# Fitting an antibody to a peptidase domain

How can one binding surface suit greasy side chains, exposed backbone and charges of both signs? This site presents all three, across the strands and loops of a peptidase S24/S26A/S26B/S26C domain-containing protein from Paludibacterium denitrificans.

Target sequence: MERPSLRLIPRATLTIAERLWAKRHGYKKESLFSIVASGDSMEPTIPNGASLIVHRQQEIANGKVHVICRGNECYVKRLYKQMDGSVTIHSDNEKLYREINAKPDDPDTLHVVGLVVSVSFNI

Starting antibody Fv: VH: QVQLVQSGAEVKKPGASVKVSCKASGYTFEYYSHSWVRQAPGQGIEWMGWILQFFDISNYAQKVQGRVTMTTDRSTSTAYMDLRSLRSDDTAVYYCARGGDTSEPVIGSRNSMDVWGQGTTVTVSS VL: DVVMTQSPLSLPVTLGQPASISCRSSQSLLRSDGYNYLNWFQQRPGQSPRRLIYKASNRSSGVPDRFSGSGSGTDFTLKISRVEAEDVGFYYCMQNVQEPWTFGGGTKVEIK

Every structure and binding verdict here comes from computation, not experiment. H: and L: mark the antibody's heavy and light chains, and unprefixed residues belong to the target. Numbering is sequential along each chain. Each round starts from the baseline, the best design so far.

## Round 1

Problem: What does H:I57->F do in CDR-H2?

Solution: The modelled interaction gets weaker, so isoleucine stays. Both side chains lie against target C69 and H111. Elsewhere, contacts with A12 and R56 appear while others with P107 and D108 vanish. The local contacts do not explain the decline.

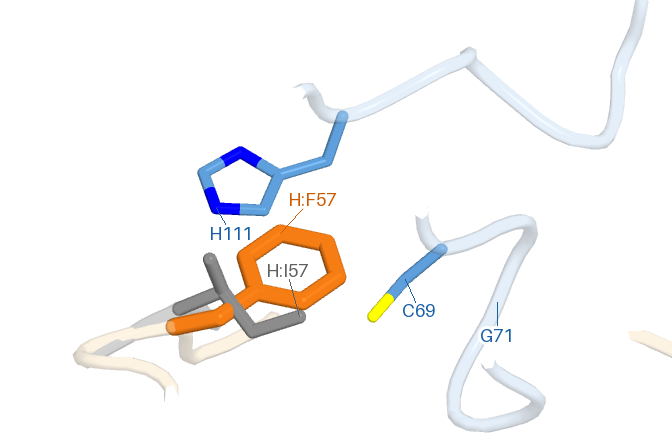
H:I57->F beside C69, G71 and H111, with the old side chain gray, the new one orange and target residues blue. Dashes in these pictures mark polar contacts in a single prediction; only those that persist from model to model count as bonds in the text.

## Round 2

Problem: How does H:W50->K fare in CDR-H2?

Solution: It scores below the baseline and is dropped. Tryptophan rests on the target loop at G71 and N72, which lysine only grazes. The substitution probably trades useful packing for a charge with no partner.

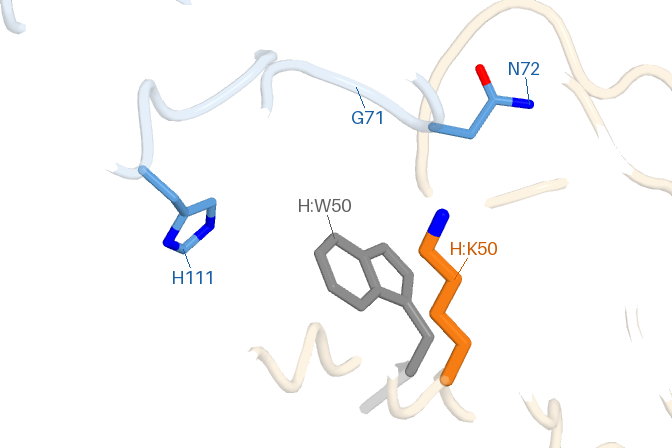
H:W50->K with target G71, N72 and H111.

## Round 3

Problem: What follows from H:G108->L in CDR-H3?

Solution: The modelled interaction weakens, and glycine is retained. Its backbone hydrogen bonds to that of target C74, whereas leucine merely brushes L8, N72 and C74. Neighbouring H:I107 also loses its backbone bond to L8, suggesting that the added side chain displaces the loop from these strands.

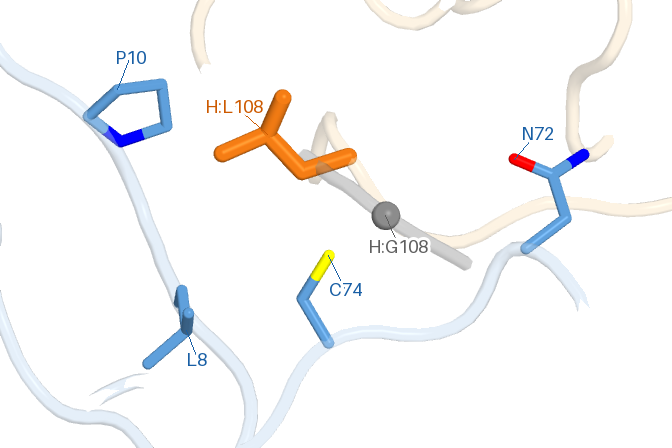
H:G108->L with target L8, P10, N72 and C74.

## Round 4

Problem: What is the effect of H:S58->N in CDR-H2?

Solution: The design scores about level with the baseline, which stands. Serine and asparagine both make only glancing contact with target H111, so this position seems to contribute little.

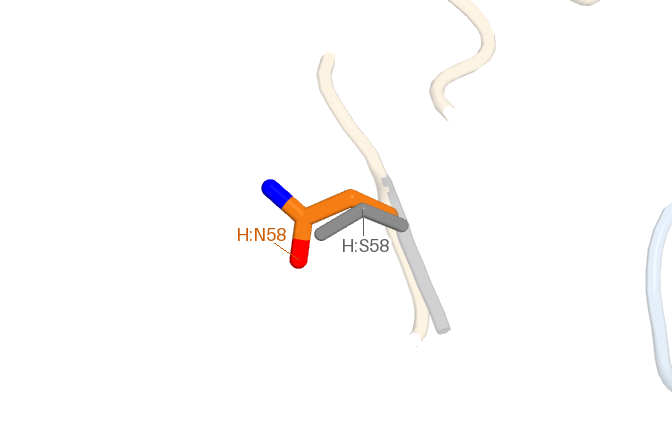
H:S58->N, with no target residue near enough to draw.

## Round 5

Problem: How does H:W50->T compare with the baseline?

Solution: The modelled interaction gets stronger, and the substitution is carried forward. Threonine keeps the contact with target N72 but gives up G71. H:N59 now meets G71 and hydrogen bonds to its backbone, and H:D56 forms a salt bridge with target R56, although L:W101 leaves N72.

A compact residue may let its neighbours settle against the target loop. Removing tryptophan is evidently not enough, since the long, charged lysine scores lower.

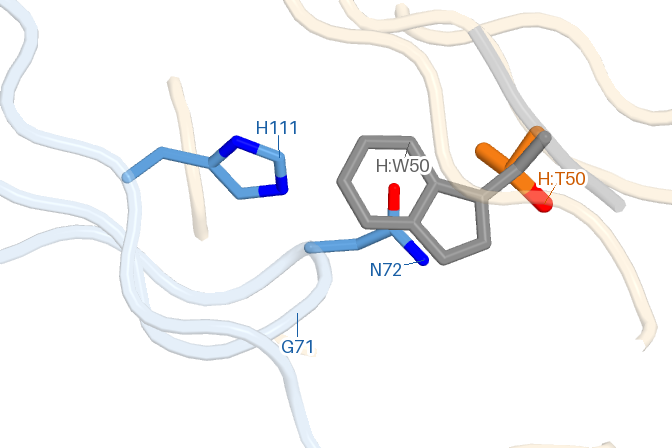
H:W50->T with target G71, N72 and H111.

## Round 6

Problem: What happens with H:S33->F in CDR-H1?

Solution: It scores far below the baseline, so serine stays. Serine has no lasting target contact, while phenylalanine reaches N72. However, the H:D56 salt bridge, the H:N59 bond to G71 and the H:I57 contact with V113 all disappear. The ring plausibly crowds CDR-H2 out of position.

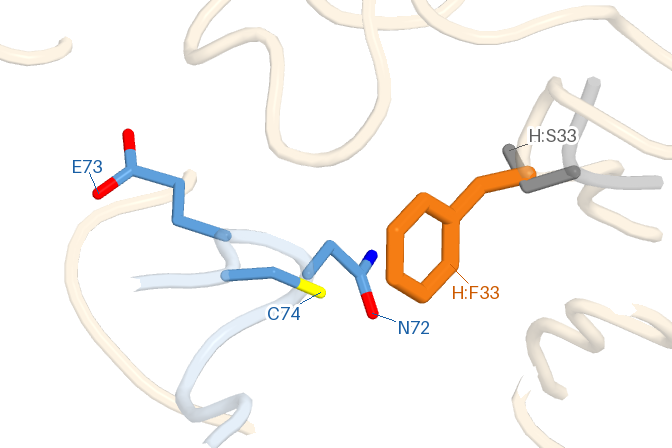
H:S33->F with target N72, E73 and C74.

## Round 7

Problem: What does H:G108->F do in CDR-H3?

Solution: The modelled interaction becomes much weaker, and the baseline is kept. Phenylalanine spreads over target G71 through C74, but glycine's backbone bond to C74 is gone, as are CDR-H2 contacts with R56, G71 and V113. As with leucine, bulk appears to block a close backbone approach that side-chain contact cannot replace.

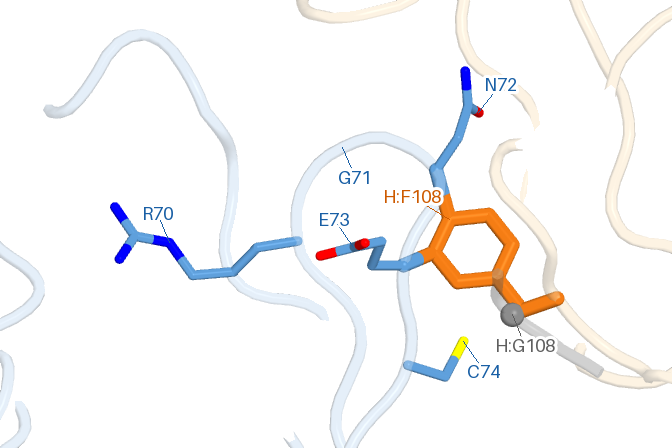
H:G108->F with target R70 through C74.

## Round 8

Problem: How do H:D56->R, H:I57->Y and H:S58->A fare together in CDR-H2?

Solution: The combination scores above the baseline and replaces it. Isoleucine at H:57 touches target H111 and V113; tyrosine lies against C69, G71 and H111 and hydrogen bonds to the G71 backbone. H:R56 exchanges a salt bridge for direct packing with target R56, despite their like charges. H:A58 loses serine's faint contact with H111.

Among other shifts, H:T50 gains a hydrogen bond to N72, while H:N59 loses its bonds to G71 and H111. Tyrosine's hydroxyl may supply what phenylalanine lacks in round 1, but the baseline differs and no substitution here can be credited alone.

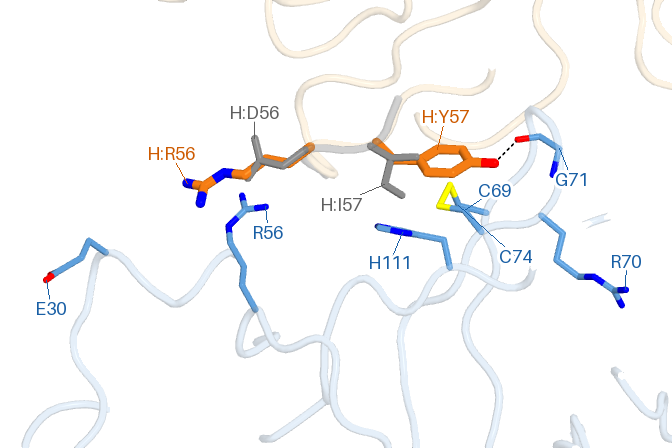
H:I57->Y and H:D56->R with target residues including R56, C69, G71 and H111.

## Round 9

Problem: What follows from H:F54->Q in CDR-H2?

Solution: A weaker modelled interaction results, so phenylalanine remains. Its ring covers target P10, F33 and I35. Glutamine keeps F33 and the backbone bond to R56, and adds a hydrogen bond to the R11 backbone, but loses P10 and I35. Nonpolar coverage seems worth more here than the extra bond.

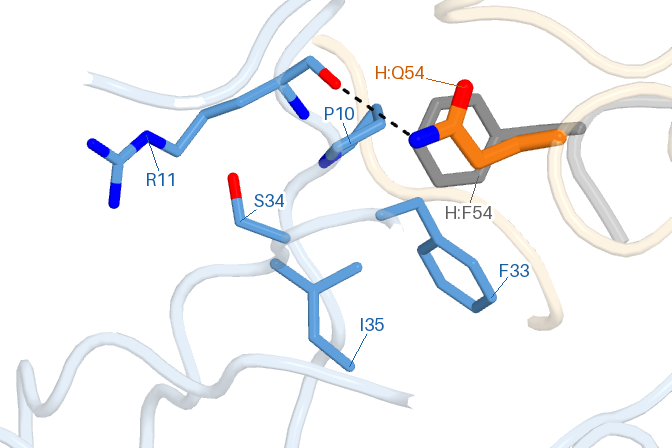
H:F54->Q with target P10, R11, F33, S34 and I35.

## Round 10

Problem: What is the effect of H:Y31->L in CDR-H1?

Solution: The modelled interaction strengthens, and leucine joins the baseline. Both residues sit against target P10, R11 and A12. Tyrosine's hydrogen bond to the A12 backbone is lost, while H:F54 gains contact with R11. Leucine may fit this stretch more snugly and leave room for that ring.

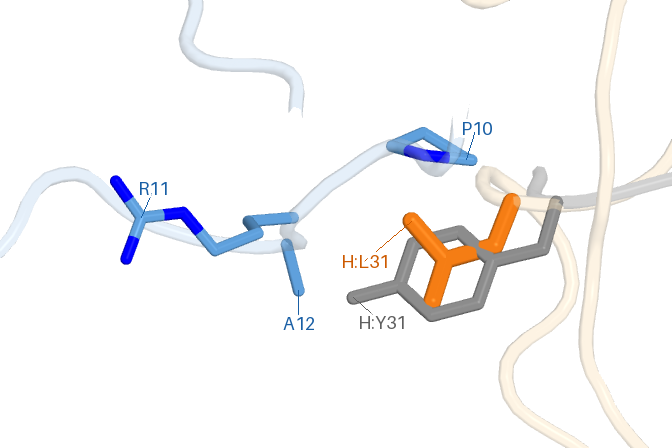
H:Y31->L with target P10, R11 and A12.

## Round 11

Problem: How does L:S32->T fare in CDR-L1?

Solution: The modelled interaction is essentially unchanged, and serine is kept. Either small hydroxyl-bearing residue touches target E2, and threonine's extra methyl group finds no new partner.

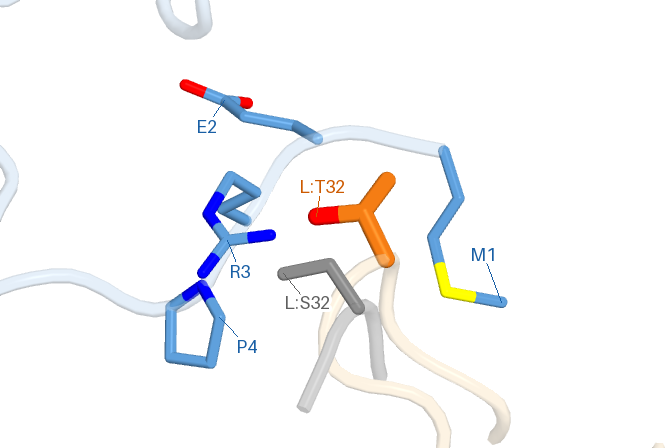
L:S32->T with target M1, E2, R3 and P4.

## Round 12

Problem: What happens with H:R110->N in CDR-H3?

Solution: The variant scores below the baseline and is set aside. Arginine lies along target E73 and forms a salt bridge with it. The shorter, neutral asparagine touches N72 instead, and H:I107 loses its packing against L8. The missing charge pair is the likeliest cost.

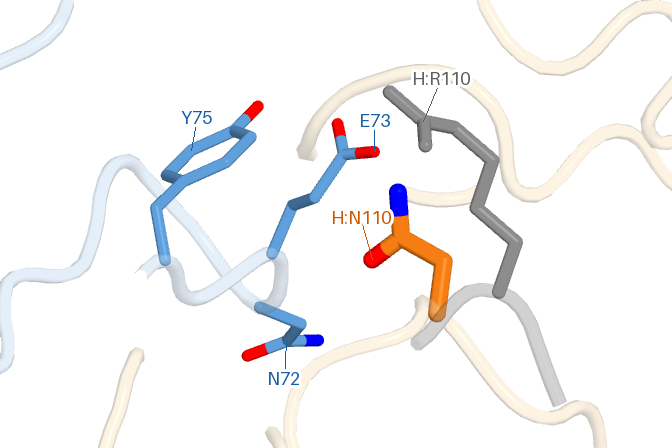
H:R110->N with target N72, E73 and Y75.

## Round 13

Problem: How does H:L31->T compare with the baseline?

Solution: It weakens the modelled interaction, so leucine stays. Threonine retains target P10 and A12 but no longer reaches R11. Elsewhere, H:F55 gains C69 and H:I107 loses its packing against L8. Threonine may be too short or too polar to cover the stretch that leucine spans.

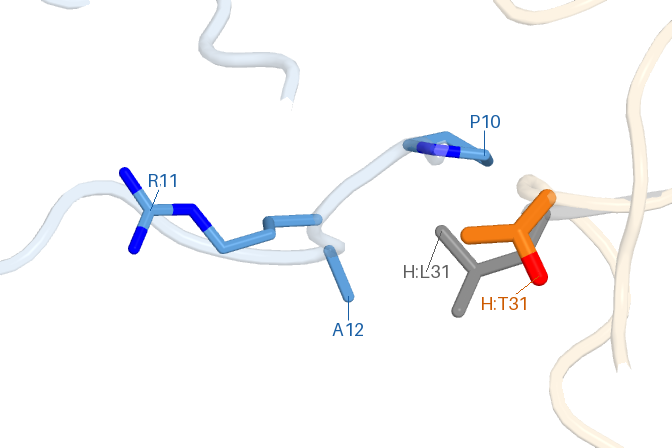
H:L31->T with target P10, R11 and A12.

## Round 14

Problem: What do H:L31->E, H:F55->M and H:S109->Y do together across the heavy-chain CDRs?

Solution: They score far below the baseline, and none is kept. Glutamate only skims target P10, abandoning leucine's hold on R11 and A12. Methionine keeps L8, C74 and V113 and adds C69 and a backbone bond to H111, but loses F33 and V67. Tyrosine leans on E73, where serine just grazes N72.

The H:T50 bond to N72 also disappears, along with the H:E104 and H:V106 contacts with R7. Reduced nonpolar coverage could contribute, but the individual effects cannot be separated.

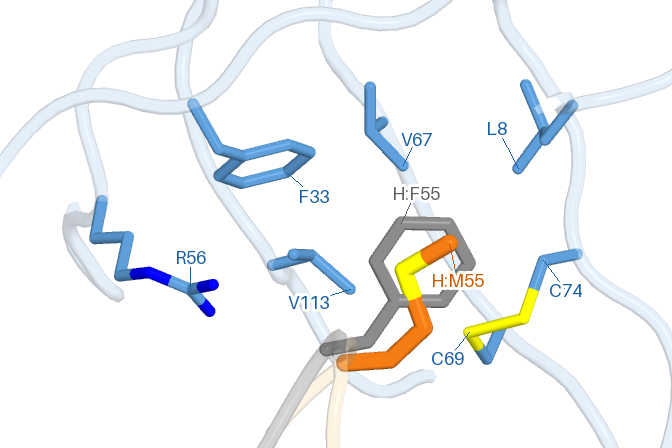
H:F55->M with target L8, F33, R56, V67, C69, C74 and V113.

## The resulting design

The best design is the baseline from round 10, which carries H:Y31->L, H:W50->T, H:D56->R, H:I57->Y and H:S58->A. It scores far above the starting antibody, and its interface is predicted with confidence.

Final sequence: VH: QVQLVQSGAEVKKPGASVKVSCKASGYTFELYSHSWVRQAPGQGIEWMGTILQFFRYANYAQKVQGRVTMTTDRSTSTAYMDLRSLRSDDTAVYYCARGGDTSEPVIGSRNSMDVWGQGTTVTVSS VL: DVVMTQSPLSLPVTLGQPASISCRSSQSLLRSDGYNYLNWFQQRPGQSPRRLIYKASNRSSGVPDRFSGSGSGTDFTLKISRVEAEDVGFYYCMQNVQEPWTFGGGTKVEIK

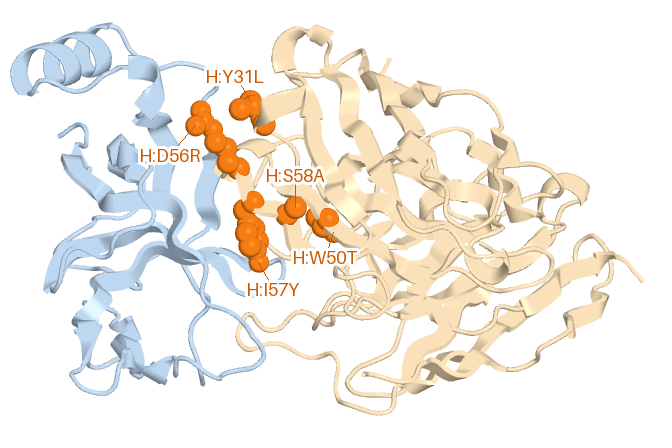
The whole final complex, with the target pale blue, the binder pale orange and side chains that differ from the start as orange spheres.

## What this target wants

The predictions favor nonpolar coverage around target P10 and F33: leucine at H:31 along P10 to A12, and phenylalanine at H:54 over P10, F33 and I35. H:F55 covers the adjoining patch around L8, V67 and V113, though it is never tested alone.

At the G71 and N72 loop, they favor compact threonine at H:50 and small serine at H:33. Tyrosine at H:57 is supported only together with H:R56 and H:A58.

In CDR-H3, they favor glycine at H:108, with backbone bonds from H:I107 to L8 and from H:G108 to C74. They also favor a long, positive side chain at H:110, which joins L:R31 in pairing with E73.

The modelled results argue against bulk at H:33 or H:108, lysine at H:50, phenylalanine alone at H:57, polar replacements for H:L31 or H:F54, and loss of the charge at H:110. Judge any new contact alongside those it displaces.